# Minibinder interface with a Desulfuromonadales rubrerythrin domain

Target, a rubrerythrin diiron-binding domain-containing protein from Desulfuromonadales (possibly a single domain of it): MDSARTSIKTLEAVIDLAIAMESHGRKYYANARDKATDPKCKEFFAWLVEQEDDHHQTYLHLIENSSFAEISPEELSGGYGHFIQRLVKEVTESLKESENLSMDKAIEQSIFFEESVIEYFEKVMSLFPEEQAKVIQIICDEEQEHIEALNQYKTDNNI

Starting minibinder, 65 residues: NKMTTKEKLKKLAKEKASPEEAEKLNELFDDPEFMKEQGADDDDFDDDQVEMIFELLYLYVLFAQ

The site lay mainly between two helical stretches of the target, one carrying A13, L17, A20 and M21, the other V88, V91 and L95. Charged target residues, including K9, D16, K27, K89 and K96, bordered this hydrophobic groove. Binder helix 4 ran along it, while helix 3 and the following loop met the flank from target V88 to K96.

All structures and binding outcomes here were predicted by computer, and none was measured. Each round was built on, and compared with, the parent sequence, meaning the best design up to that point. Substitutions always refer to the binder.

## Helix 4 and the edges of the groove

In round 1, with E55N and Y58M included, the binder was predicted to underperform the parent sequence. N55 removed a negative charge from beside target D16 and still touched target L17, but no longer reached D16. M58 found no stable partner, whereas the tyrosine had rested against target A13. The salt bridge from binder D46 to target K27 also disappeared. Lost contact probably outweighed any relief of repulsion, and the pair was dropped.

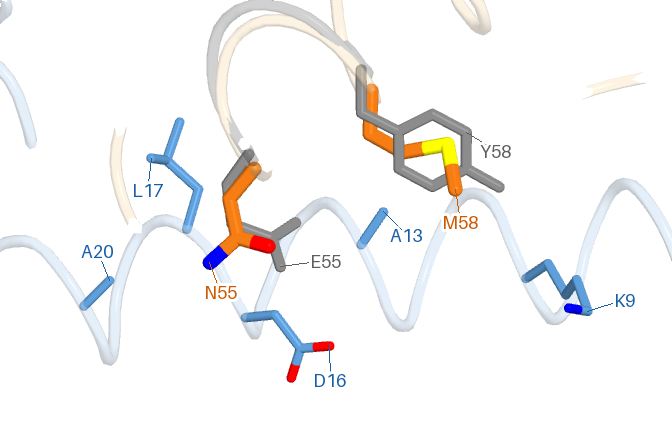
E55N and Y58M, with old side chains in gray, new ones in orange, and target residues including A13, D16 and L17 in blue. In every panel, a dashed line is a polar contact in that particular model; the description keeps to bonds found in a majority of the models.

Q49E with M52F, in round 2, was likely neutral for predicted binding, so the parent sequence stayed. F52 kept the methionine's contacts around target A20, M21 and L95 and added L17. E49 gave up the glutamine's contact with target H24 and its hydrogen bond to target S98. The two effects may have cancelled, or both may have been small.

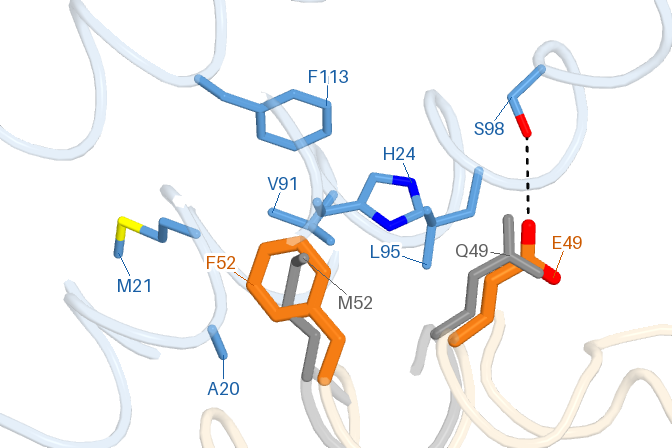
M52F and Q49E among target A20, M21, H24, L95 and S98.

Round 3 tried A40Y with Y60R and gave a predicted affinity loss. In the binder loop, Y40 reached target V88 and hydrogen-bonded to T92, which the alanine had only grazed. R60, however, merely brushed target I84 and Q85, where the tyrosine had leaned on Q85, and binder Q38 lost target V88. The new loop contacts may have come at the expense of existing ones. Neither substitution was kept.

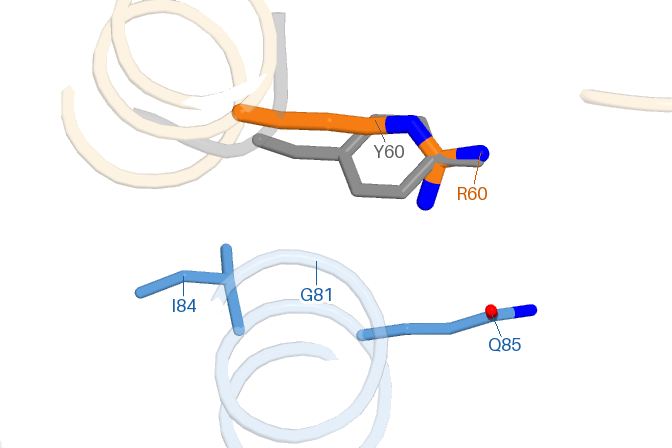
Y60R beside target G81, I84 and Q85.

Carrying Y58E and F63L, the round 4 binder was expected to track the parent sequence closely. E58 traded contact with target A13 for a salt bridge to target K9. L63 lay against target T10, Y80 and I84, where the phenylalanine had met V14, L76, Y80 and L127. This end of the site seemed to accept alternative contacts without rewarding them, and the parent sequence stood.

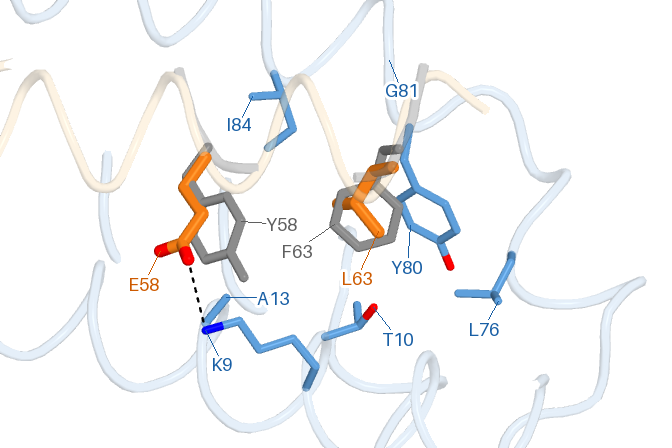
F63L and Y58E with target K9, T10, A13, L76, Y80 and I84.

## The pocket near target M21 and the surrounding surface

S18P with M52I, in round 5, was predicted to be beneficial for binding. P18, in a binder loop, settled against target K9, which the serine had hardly reached. I52, on helix 4, held target A20, M21, H24 and L95 but gave up V91 and F113. Proline may have steadied the loop, and isoleucine has less flexibility to lose on binding than methionine, but their contributions were not separated. Both entered the parent sequence.

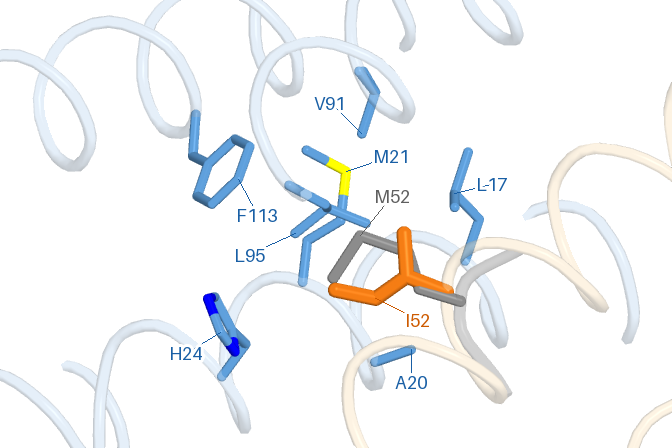
M52I among target A20, M21, H24, V91, L95 and F113.

The round 6 variant, E37D, came out at predicted affinity parity and was not carried forward. On helix 3, the aspartate formed a salt bridge to target K89, which the glutamate had only skimmed. Surface salt bridges compete with water and often add little, which may explain the result.

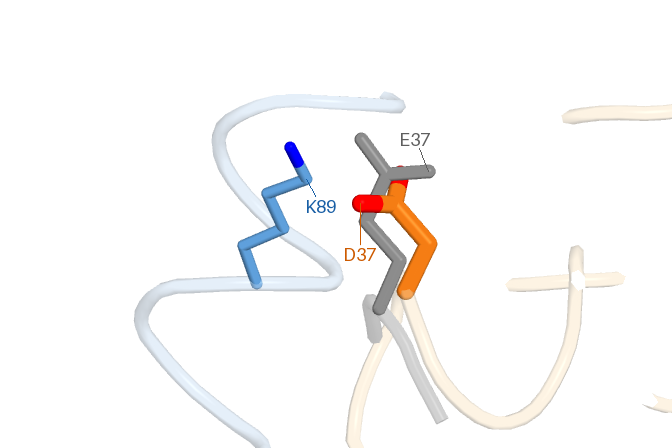
E37D next to target K89.

With I52W in place, the round 7 binder was predicted to fall behind the parent sequence. Tryptophan kept the isoleucine's partners and added target V91. Elsewhere, salt bridges from binder K16 to target D16 and binder D48 to target K27 were lost, although other contacts formed. The bulky ring may have changed how the binder sat, and I52 stayed.

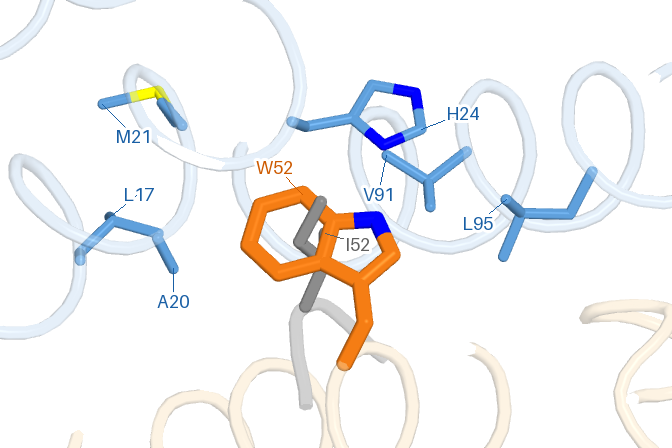
I52W with target A20, M21, H24, V91 and L95.

E55P with L56W, in round 8, was predicted to be strongly detrimental to binding and was discarded. In the parent sequence, E55 lay against target D16 and L17, and L56 sat among target L17, L87, V88 and V91. The variant could not be placed reliably on the target, so it offered no contacts to interpret. Proline could have disrupted helix 4, tryptophan could have overfilled the groove, or both.

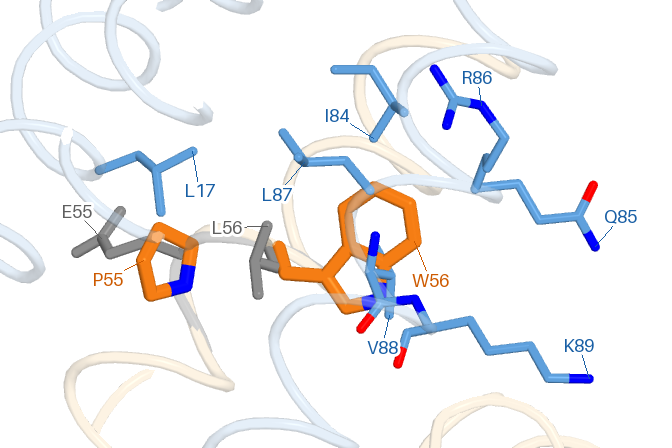
L56W and E55P, with the variant laid onto the earlier design's pose, near target L17, L87 and V88.

Round 9 tested I52F alone and returned a predicted affinity loss. Phenylalanine reached target L17, V91 and F113 in addition to the isoleucine's partners. Further along the helix, though, binder E55 left target D16 and binder Y58 left target A13, and the binder's K16 salt bridge was lost again. As with tryptophan, a fuller pocket seemed to cost contacts elsewhere, so I52 was retained.

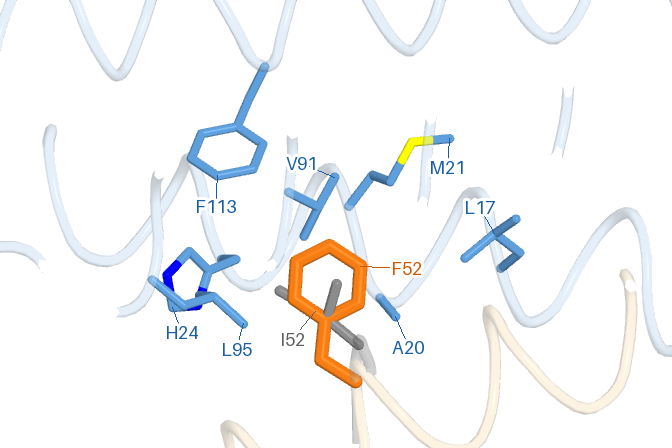
I52F among target L17, A20, M21, H24, V91 and F113.

## Helix 3, its loop and the flank around target T92

With Q38M and F45Y included, the round 10 binder was predicted to outbind the parent sequence. On helix 3, the glutamine had rested on target V88, whereas M38 spread across Q85, V88 and K89 and made a backbone hydrogen bond to target T92. In the loop, Y45 kept the phenylalanine's contacts with target L95 and K96. Methionine plausibly suited the valine and the aliphatic parts of its neighbours, although neither substitution was tested alone. Both were carried forward.

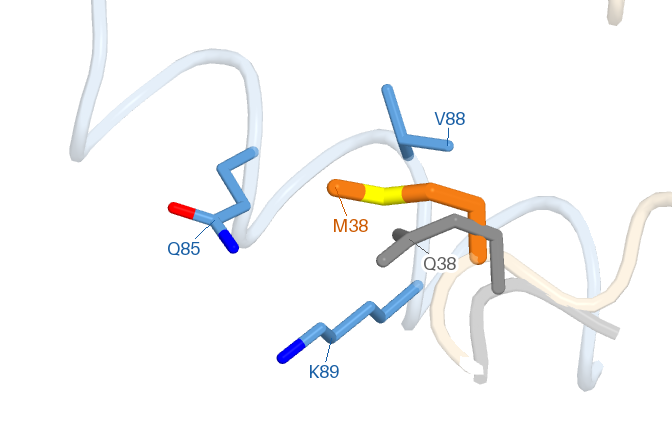
Q38M against target Q85, V88 and K89.

G39P with F63L, in round 11, was likely very harmful to modelled binding and was dropped. The loop glycine had lightly touched target T92 and K96, while proline made no lasting contact, and neighbouring binder M38 lost its hydrogen bond to T92. L63 exchanged target L76, I84 and L127 for T10 and F128. Since F63L had been tolerated in round 4, a loop distorted by proline was the likelier cause, though that earlier test had a different background.

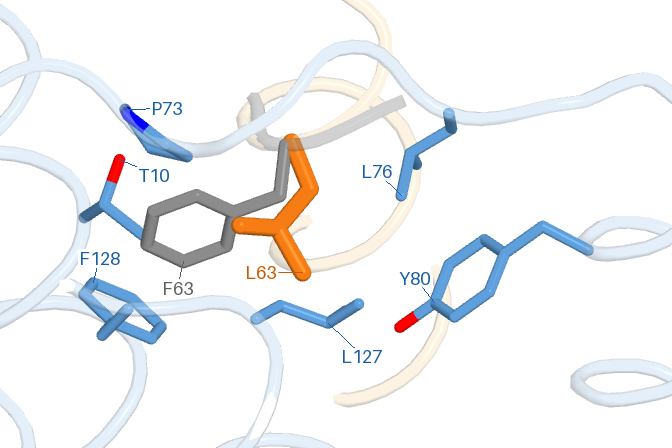
F63L, with the old binder laid onto the new pose, near target T10, L76, Y80, L127 and F128.

## The middle of the groove, around target L17

The round 12 variant, E55Y, produced a predicted affinity gain and became the parent sequence. Tyrosine removed the negative charge beside target D16, kept contact with D16 and L17, and extended to A13. Binder Y45 also gained a hydrogen bond to the backbone of target T92, while binder E37 lost a salt bridge to target K89. Asparagine had removed the same charge in the unfavorable round 1 pair, so the ring's coverage of the target helix probably mattered too.

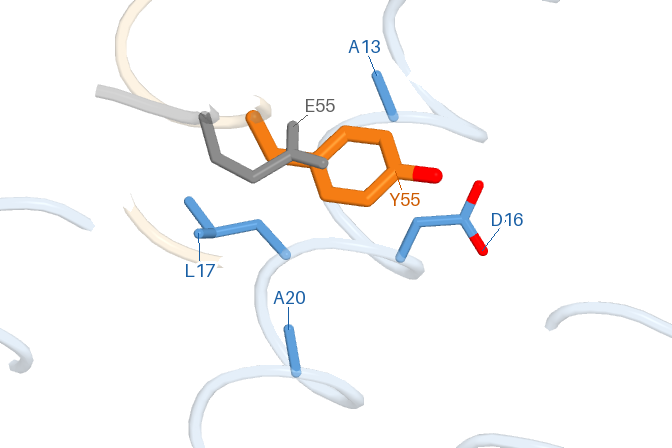
E55Y beside target A13, D16, L17 and A20.

When I52W was included again in round 13, the binder was predicted to fall far short of the parent sequence. Isoleucine had nestled among target A20, M21, H24 and L95, but the tryptophan variant had no dependable binding position. Contacts therefore could not explain why the penalty exceeded that of round 7, although crowding remained plausible. I52 stayed.

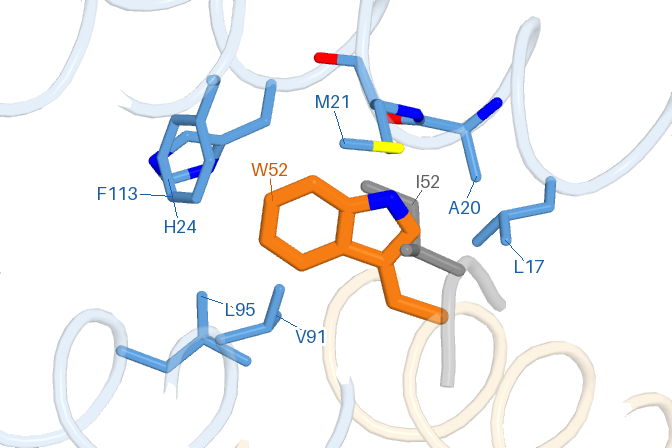
I52W near target L17, A20, M21, H24 and L95.

I52M with L56E, in round 14, was predicted to be detrimental to binding and was rejected. The binder shifted on the target. L56 had touched target L17, V88, V91 and Y120, whereas E56 lay by I84, Q85 and V88. M52 gained target L17, V91 and T92 but lost L95, and binder M38 and Y45 lost their hydrogen bonds to T92. The cost of burying a carboxylate could explain the shift, though the return to methionine may have contributed.

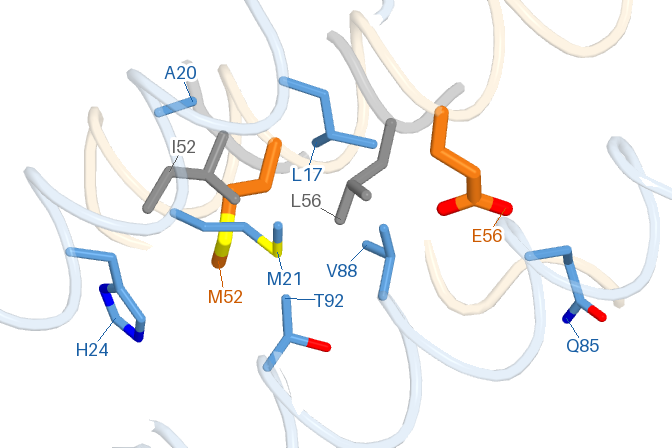
I52M and L56E with target L17, M21, H24, Q85, V88 and T92.

Round 15 combined L59I with A64V and gave predicted affinity parity. I59 met the same target residues as the leucine, namely A13, V14 and L17. Binder position 64 stayed peripheral, grazing target G81 in place of L76. These conservative changes apparently left the fit much as it was, and neither was adopted.

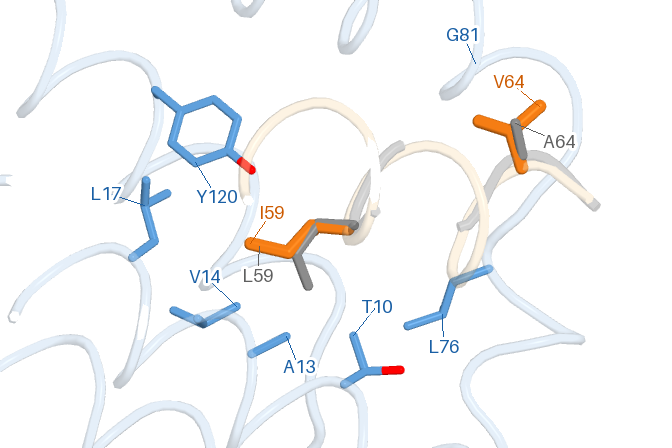
L59I and A64V with target A13, V14, L17, L76 and G81.

With Y55F and L59F, the round 16 binder was expected to underperform the parent sequence by a wide margin. F55 kept the tyrosine's partners, while F59 held target A13 and V14 and exchanged L17 for Y120. These modest changes did not explain so large a loss. A ring at position 59 may have been too bulky, or the hydroxyl at 55 may have mattered. Both substitutions were dropped.

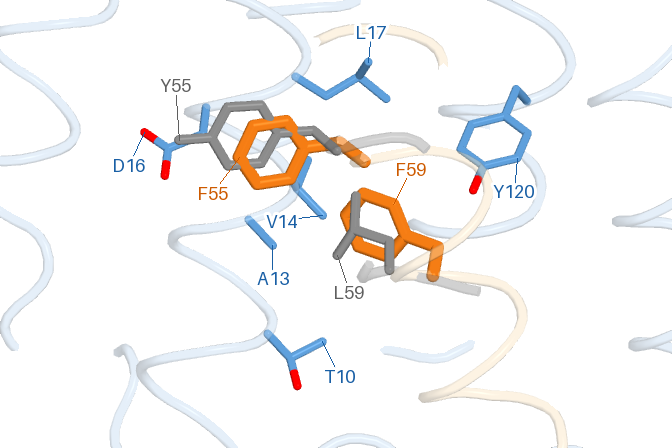
L59F and Y55F with target A13, V14, D16, L17 and Y120.

## Helix 4 near target L95 and L76

Q49E, alone in round 17, was likely neutral for predicted binding and was not kept. Glutamate still touched target H24 and L95, but lost the hydrogen bond to the L95 backbone and brought a negative charge near target E97. A new hydrogen bond from binder D48 to target H24 may have compensated.

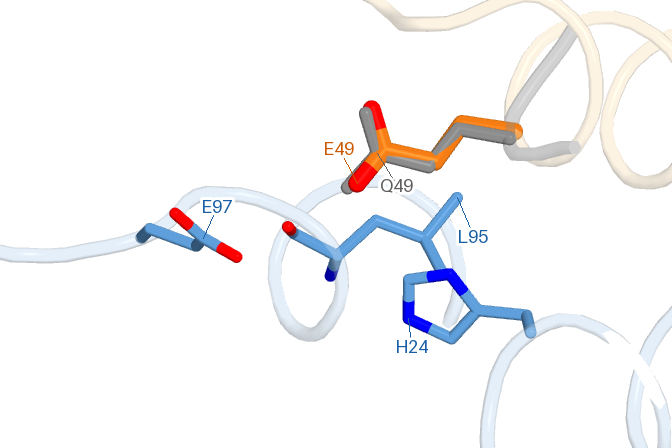
Q49E beside target H24, L95 and E97.

The round 18 variant, F63I, showed predicted affinity parity, leaving the parent sequence unchanged. Isoleucine retained target T10, L76 and V124 but did not reach L127 or F128. As in round 4, a smaller hydrophobic side chain appeared adequate at this end of helix 4.

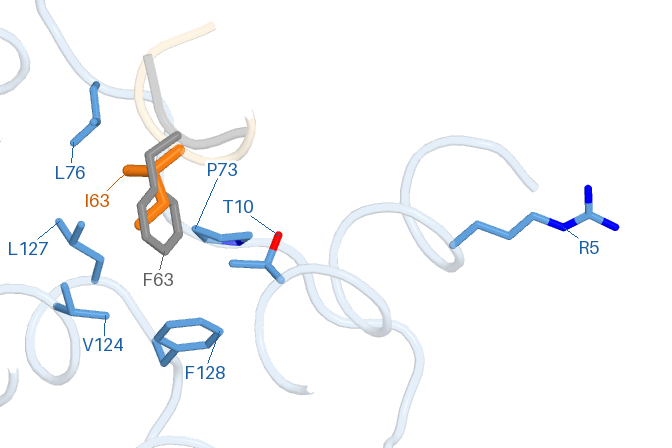
F63I among target T10, L76, V124, L127 and F128.

With I53E and A64E included, the round 19 binder was predicted to bind less well than the parent sequence. E53 lost the isoleucine's contact with target L95 and only brushed V88, while E64 remained at the fringe near target L76 and S77. Hydrogen bonds from binder M38, Y45 and Q49 also disappeared. Replacing a hydrophobic contact with a charge at 53 was the more plausible cause, but it was not isolated. The pair was rejected.

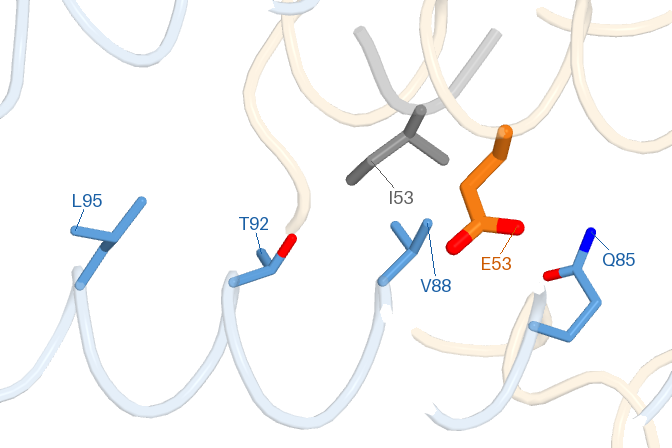
I53E near target Q85, V88, T92 and L95.

## The whole interface

The best design was the one from round 12, carrying S18P, Q38M, F45Y, M52I and E55Y. Its predicted binding was far better than that of the starting design, and its interface was modelled with confidence.

Final sequence: NKMTTKEKLKKLAKEKAPPEEAEKLNELFDDPEFMKEMGADDDDYDDDQVEIIFYLLYLYVLFAQ

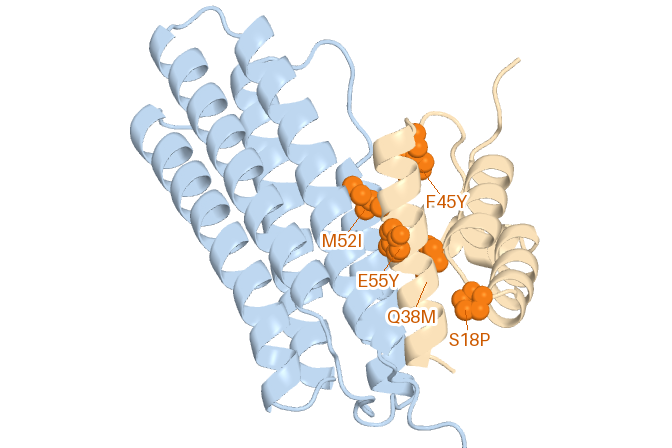
The final complex, with the target in pale blue, the binder in pale orange, and side chains that differ from the start as orange spheres.

The predictions favored a helix that laid medium-sized aliphatic side chains into the groove: binder I52 by target M21, I53 on target L95, L56 between target L17 and V91, and L59 by target A13 and V14. Isoleucine appeared acceptable at binder positions 59 and 63. At position 55, beside the target's acidic D16, tyrosine was preferred to glutamate, the only gain traced to a single substitution.

Around that core, the favored design placed binder M38 over target V88, Y45 against target L95 and K96, and P18 by target K9, each introduced as part of a pair. Hydrogen bonds to target T92 and L95 and salt bridges to target K9 and K27 lined the edges, though variants that introduced a salt bridge at binder 37 or 58 brought no predicted gain.

The predictions disfavored aromatic rings in place of binder I52, even when they touched more of the target. On the less direct evidence of paired substitutions, they also argued against glutamate at 53 or 56, large rings at 56 or 59, and proline at 39 or 55.